Student: The target is a DUF6894 domain-containing protein from an unclassified Rhizobium.

Target sequence, possibly a single domain: MPRYFFDLHRVDSELFDDEGTEFGKPDDAVIEAEVAILEFFVESFKMSKEFDLVGIRICDAAGVLVREVSSRDILANLISPEVISI

Starting nanobody, numbered sequentially: DVQLVESGGGLVQPGGSLRLSCAYSGSASRANAMDWYRQAPGKERELVAGISWNSRTNADSTNYADSVKGRFTISRDSAKNTVYLQMNSLKPEDTAVYYCNALSYSLSSLDDYWGQGTQVTVSS

Modelled complex:
């Protein structure tokens, strides 16, 4: 299975993923990055800390950028009125 | 298990220099980044400098607080498992306990490790 690397883009720094994780297709890797952003957000909220993750860059084993997942985009979907209309 | 050990602190006159070292071992040896923080009495701990490395490209990325840019330099020696903070043109306001912090990141977790701190005192 292809291996994808999930580099964190933070406000003042970067954290690089040395291990990577295998997924059958790139959409599965994107879903995992979206979940990770939500998990980092919840943890920041629980700890009353500033959320400093701008996004996650997903690269393949050849170093080619597959996708960037924006924290802003993910969090905007979290508070959408359509999500809470039940 | 001791994972981070700072050294190199001491008393120095204004305008002087010091080099801090942070030796890392155990779980901290898998770190993706190392930061130096400082905390003066009665103040909050603040980021001074950071270095992160990309083992896929062999490139290092550095960042500095505005108050130390041009005076402090962070570097690492991966063969010695050590990160350095070269502090030049020291000022009394640089007086603080300096801590190193290691960040170990994978997709599912972000862990950090802290050293015990080393005192830097800048005074006439």
């Amino acid at each position: 299975m292809p291996r994808y690397f999930f580099d964190l883009h933070r406000v003042d720094s970067e954290l690089f993923d040395d291990e990577g994780t295998e997924f059958g297709k790139p959409d599965d890797a994107v879903i995992e990055a979206e979940v990770a952003i939500l998990e980092f957000f919840v943890e920041s909220f629980k700890m009353s800390k500033e959320f400093d993750l701008v996004g996650i860059r997903i690269c393949d084993a050849a170093g080619v950028l597959v996708r960037e997942v924006s924290s802003r985009d993910i969090l905007a979907n979290l508070i959408s009125p359509e999500v809470i209309s039940i | 298990d001791v994972q981070l050990v700072e050294s190199g602190g001491g008393l120095v006159q204004p305008g002087g220099s010091l080099r801090l070292s942070c030796a890392y071992s155990g779980s901290a040896s898998r770190a993706n980044a190392m930061d130096w923080y400082r905390q003066a009495p009665g103040k909050e701990r603040e980021l001074v400098a950071g270095i992160s490395w990309n083992s896929r490209t062999n490139a290092d990325s550095t960042n500095y607080a505005d108050s130390v840019k041009g005076r402090f330099t962070i570097s690492r020696d991966s063969a010695k498992n050590t990160v350095y903070l070269q502090m030049n043109s020291l000022k009394p306001e640089d007086t603080a306990v300096y801590y190193c912090n290691a960040l170990s990141y994978s997709l599912s977790s972000l862990d950090d490790y802290w050293g015990q701190g080393t005192q830097v005192t800048v005074s006439s």

Tutor: Every structure and every effect on binding here is a computational prediction, not a measurement.

Student: Does N32W+W53L+S106H do anything to the nanobody's predicted binding?

Tutor: Yes, it weakens it, so the start remains the running best. In CDR1, N32 hydrogen-bonds to the backbone of target F16. Tryptophan instead lies against target L8, L15 and D17, and the pose shifts. Despite new contacts elsewhere, CDR2 residues S52 and R56 lose their bonds to the target backbone, which may be the cost. Positions 53 and 106 make little contact either way.

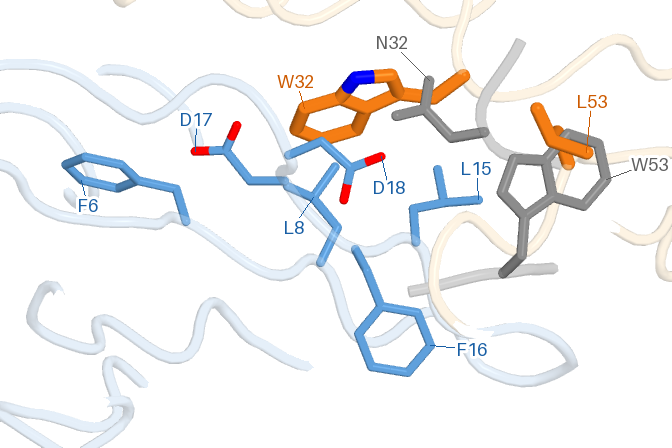
N32W and W53L near target L15, F16 and D17, with old side chains gray, new ones orange and target residues blue. In every panel, a dashed line is a polar contact in that particular model; the text goes by what most predictions agree on, which may be fewer bonds.

Student: Is W53F+S55K likely to gain or lose affinity?

Tutor: Likely to gain, and it becomes the running best. In CDR2, S55 hydrogen-bonds to target D18, whereas lysine packs against it and forms a salt bridge. F53, like the tryptophan, only grazes target F16 and D18. The charge pairing is the likelier cause, though neither swap appears alone.

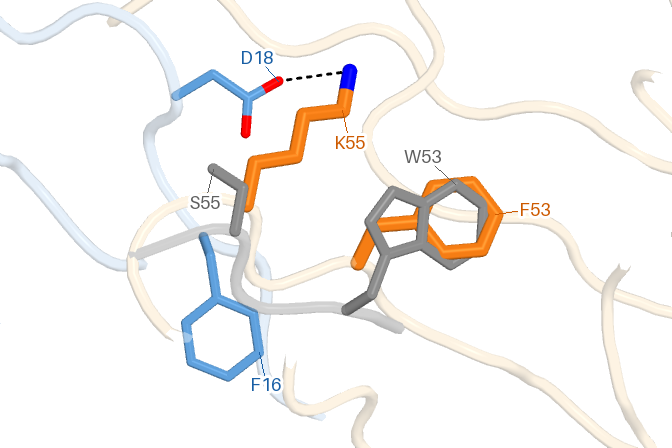
S55K and W53F beside target F16 and D18.

Student: Is predicted binding lower or higher after N54Y+K55R+S108G?

Tutor: Much lower, so the running best stands. Y54 still rests on target F16, and R55 keeps the bridge to target D18. The clearest change is in CDR3, where S108 packs against target A36 and E39 and hydrogen-bonds to E39. Glycine gives that up and may loosen the loop. Binder Y105 also loses touch with target F16.

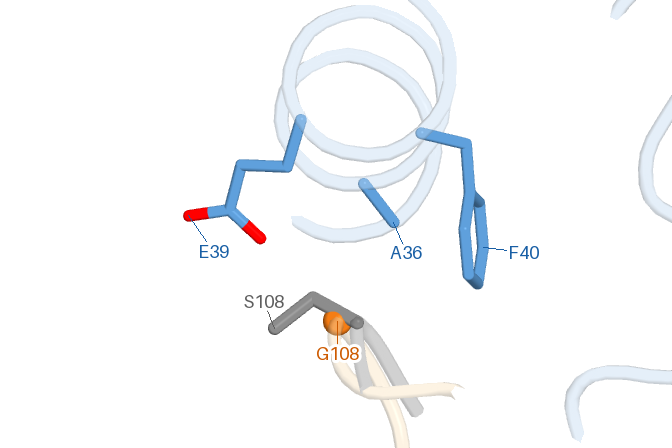
S108G beside target A36, E39 and F40.

Student: Quick question: is F53H+Y105H predicted to bind better?

Tutor: No, far worse, and it is dropped. Y105 in CDR3 hydrogen-bonds to the backbone of target F6 and nestles among L8, L15, F16, D17 and F40. The smaller histidine loses the bond along with F16 and F40, and the pose shifts, costing CDR2 contacts. Position 53 is peripheral, so the missing tyrosine probably matters more.

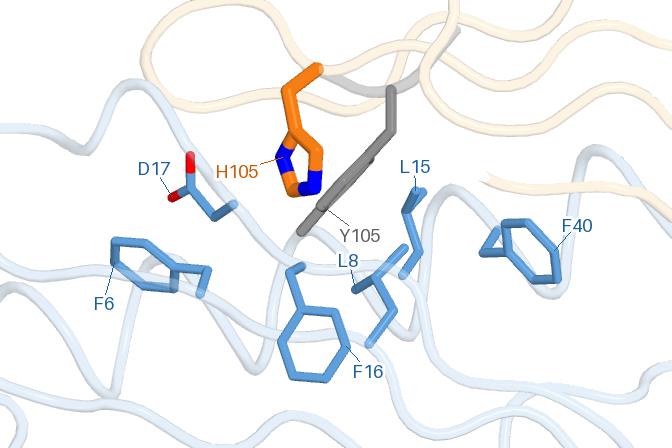
Y105H among target F6, L8, L15, F16, D17 and F40.

Student: Does S104K+S106R+L110I change predicted binding?

Tutor: Yes, it strengthens it, giving a new running best. In CDR3, S106 has no steady partner, while arginine reaches target E19 for a salt bridge and hydrogen-bonds to the G20 backbone. I110 keeps leucine's contact with target F40 and adds L15, and position 104 stays out of contact. Added charge pairing and hydrophobic packing plausibly outweigh binder L107 leaving target F6 and E32.

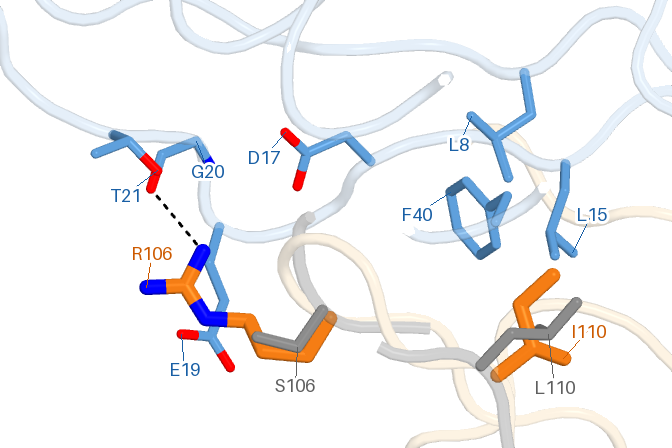
L110I and S106R near target L15, E19, G20 and F40.

Student: Would N54L+R106Q+S109K likely gain or lose affinity?

Tutor: Likely lose a great deal, so we keep the running best. No reliable pose emerges, leaving only the old contacts to go on. N54 rests on target F16, and S109 just brushes target F40. Neutral glutamine cannot replace R106's salt bridge to target E19, but earlier designs dock without that bridge, so it is hardly the whole explanation.

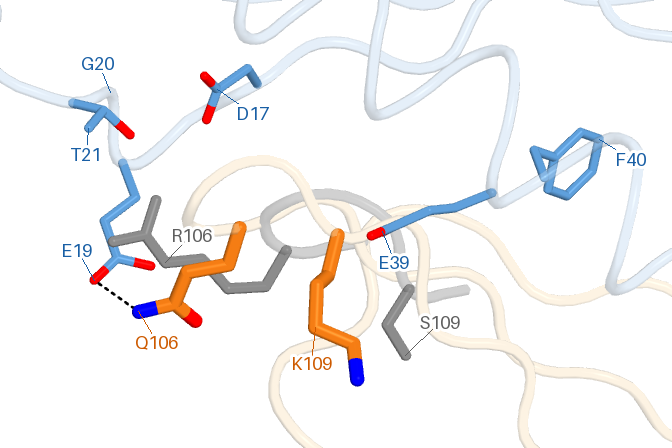
R106Q and S109K near target E19, G20, E39 and F40.

Student: After S52W+Y105W+S108W, is predicted binding lower or higher?

Tutor: Far lower, and the candidate is set aside without a trustworthy pose. S52 ordinarily hydrogen-bonds to the backbone of target E14 and touches F16, while S108 sits against the target's helix at A36, E39 and F40. Tryptophans replacing these small residues and Y105 may simply crowd the interface.

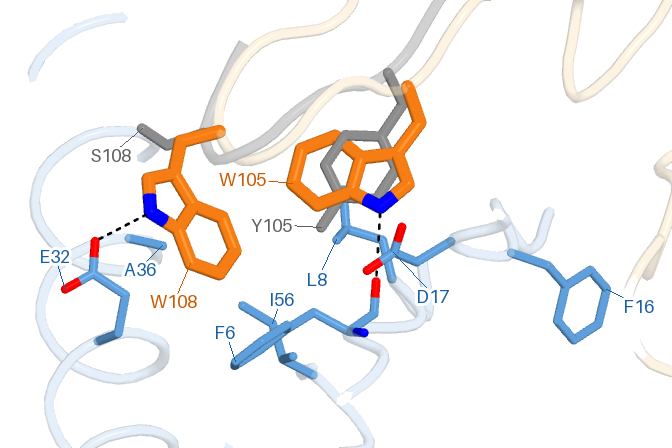
Y105W and S108W near target F6, L8, F16 and A36.

Student: Should S52A+Y105W+S108V bind better?

Tutor: No, it is predicted to bind far worse, and the running best holds. A52 still touches target F16 but has no hydroxyl, and the E14 bond disappears. V108 loses serine's hold on the helix. W105 keeps the bond to target F6 and trades F16 for F40, while binder R106 loses its bond to target G20. Even modest replacements for these serines seem costly, although W105 may share the blame.

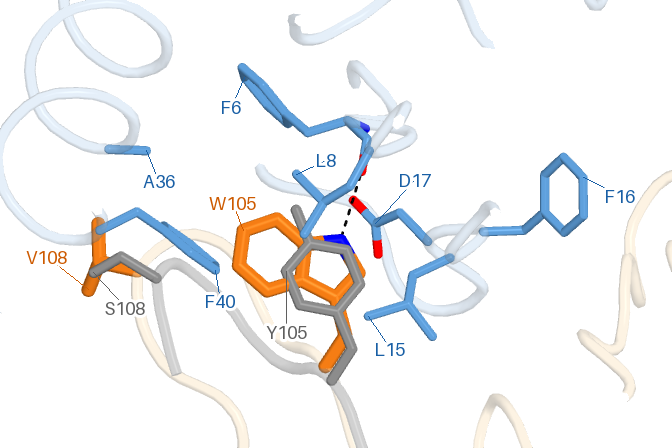
Y105W and S108V near target F6, L15, F16, A36 and F40.

Student: Does N32L+S52W+S108I do anything to predicted binding?

Tutor: Yes, it weakens it sharply, so it is not kept. The complex is too uncertain to read. In the running best, N32 hydrogen-bonds to target F16 and D18, S52 to E14, and S108 to E39. Trading these small polar residues for hydrophobic ones probably disrupts those bonds.

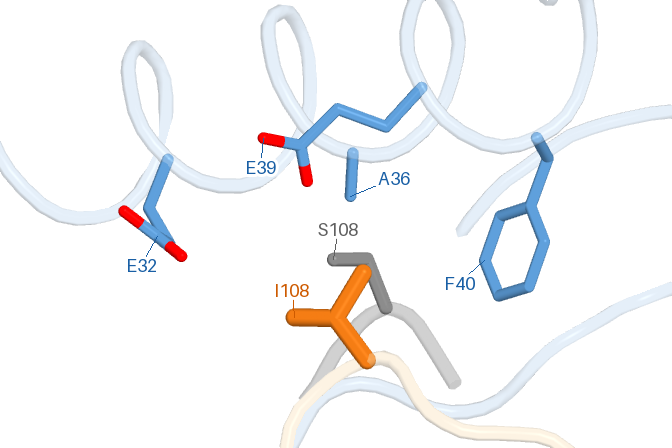
S108I near target A36, E39 and F40, with the variant laid onto the earlier design's pose.

Student: Assess whether S52Y+Y105W+S108R is likely to gain or lose affinity.

Tutor: Likely to lose heavily, leaving the running best in place. Y52 bonds to the backbone of target D12 instead of E14, and touches S13 and F16. R108 bridges to target E32 but gives up the E39 hydrogen bond. W105 again exchanges target F16 for F40, and binder S61 also leaves F16. The new contacts apparently fail to make up for the old ones.

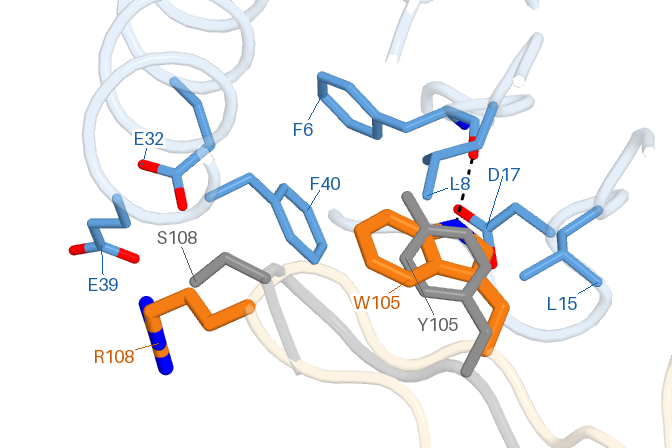
Y105W and S108R near target F6, L15, E32, E39 and F40.

Student: Is predicted binding lower or higher with R56K+Y105R?

Tutor: Much lower, so neither swap carries forward. R56 packs against target F5, forms a salt bridge with D7 and hydrogen-bonds to the D17 backbone. Lysine keeps the charge but touches only target F16 as the pose shifts. R105 reaches only target F6, abandoning tyrosine's hydrophobic patch. Charge alone may not suffice at 56, though the swap at 105 clouds that reading.

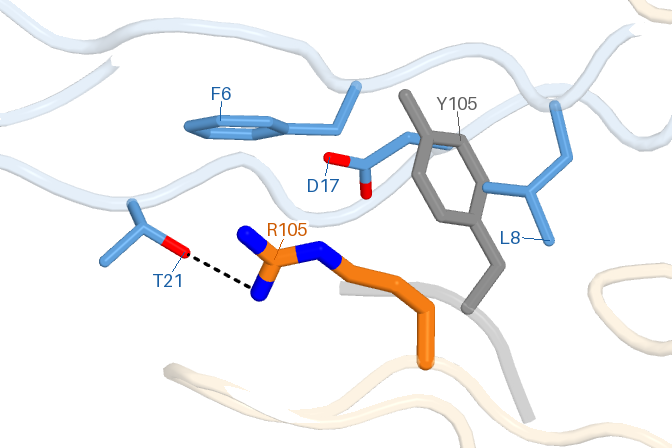
Y105R near target F6, L8 and D17, with the old binder laid onto the new pose.

Student: Does R30K+A31V+M34I make for better predicted binding?

Tutor: Yes, binding is predicted to go up, and this becomes the running best. All are in CDR1. Position 30 goes from grazing target D18 to grazing E19, while 31 and 34 have no stable target contact before or after. The contacts don't explain the gain; a better-supported loop is only a guess.

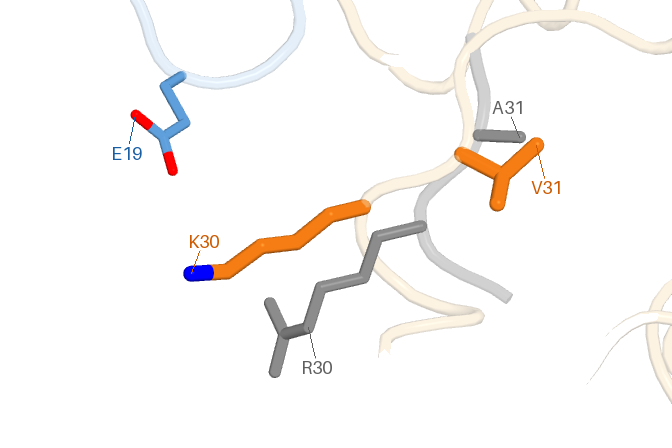
R30K and A31V near target E19.

Student: Does N32L+K55R+R56N have any predicted effect on binding?

Tutor: Yes, it weakens it greatly, and the running best stays. No dependable pose is found. Arginine at 55 can bridge to target D18, as seen earlier. But leucine's side chain cannot hydrogen-bond as N32's can, and short, neutral N56 cannot form a salt bridge with target D7, making those the likelier causes.

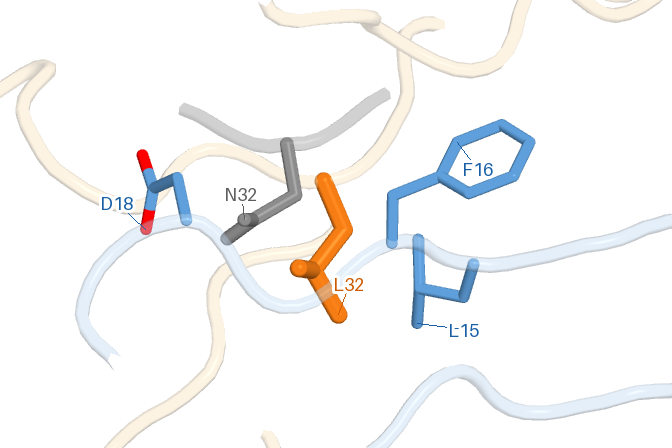
N32L near target L15, F16 and D18, with the variant laid onto the earlier design's pose.

Student: Is N32R+R56I+S108D likely to gain affinity or lose it?

Tutor: Likely to lose a lot, so it is discarded. The nanobody docks differently: R32 leaves target F16 to pair with E32 and E39, I56 moves to target F6 and A36, and D108 only skims target V83. In the old pose, aspartate would face the like-charged target E39, which, along with losing R56, may encourage the move.

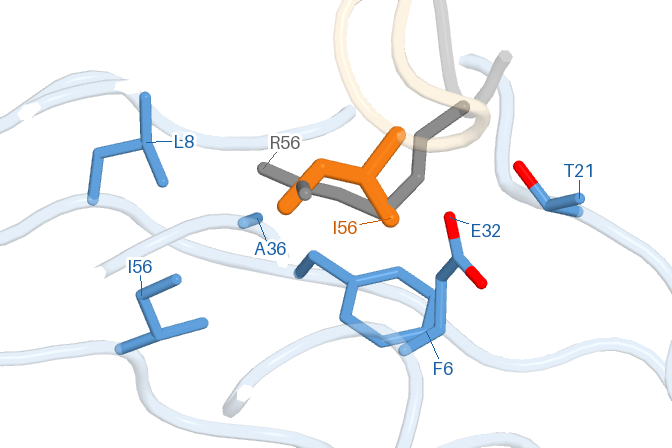
R56I near target F6 and A36, with the old binder laid onto the new pose.

Student: Lower or higher predicted binding for R56V+Y105R?

Tutor: Far lower, so nothing changes in the running best. V56 has no lasting contact, forfeiting target F5, D7 and D17. R105 keeps the bond to target F6 and packs against L8 and L15, but loses F16 and D17. Binder R106 also loses its bridge to target E19. Keeping part of tyrosine's contacts seems insufficient when R56 is gone too.

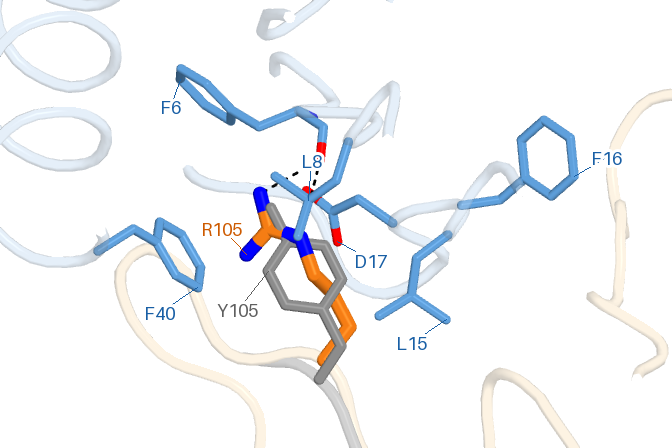
Y105R among target F6, L8, L15, F16 and D17.

Student: Quick question: is N32D+R56W expected to bind better?

Tutor: No, it is predicted to be far worse, with no credible pose, and is left behind. Aspartate replaces N32, the partner of target F16's backbone, putting negative charge near target D17 and D18. Tryptophan removes the positive charge that pairs with target D7. Both plausibly clash with the chemistry of this acidic surface.

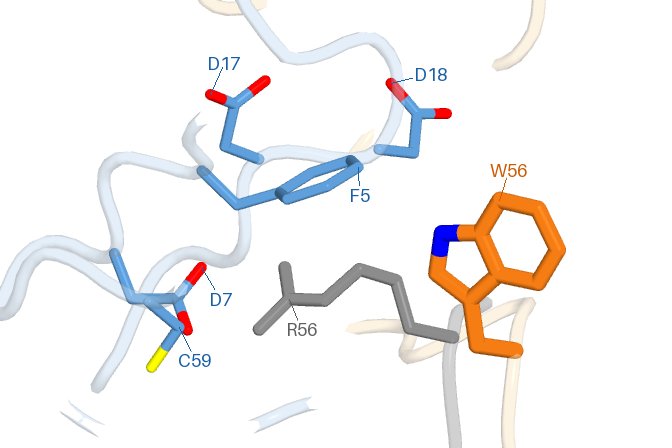
R56W near target F5, D7 and D17, with the variant laid onto the earlier design's pose.

Student: Which design comes out best overall?

Tutor: The one carrying R30K+A31V+M34I+W53F+S55K+S104K+S106R+L110I. It is predicted to bind far better than the start, with a confidently modelled interface.

Its sequence: DVQLVESGGGLVQPGGSLRLSCAYSGSASKVNAIDWYRQAPGKERELVAGISFNKRTNADSTNYADSVKGRFTISRDSAKNTVYLQMNSLKPEDTAVYYCNALKYRLSSIDDYWGQGTQVTVSS

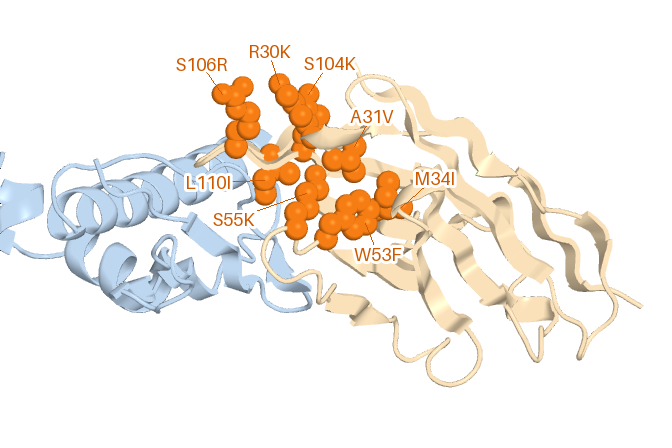
The whole final complex, with the target pale blue, the binder pale orange and side chains that differ from the start as orange spheres.

Student: So what does this target want from a binder?

Tutor: The predictions favor a hydrophobic center bordered by positive charges. Binder Y105 bonds to the backbone of target F6 and covers L8, L15, F16 and D17, while aliphatic I110 meets L8, L15 and F40. Around them, binder R56, K55 and R106 pair with target D7, D18 and E19, respectively.

They also favor small polar side chains at close quarters: binder N32 and S52 for the backbone of target F16 and E14, N54 against F16, and S108 for E39. Avoid enlarging these or stripping their polar groups, replacing Y105 or R56, or adding negative charge beside the target's acidic residues. Since the swaps always come in groups, each position's individual role remains an inference.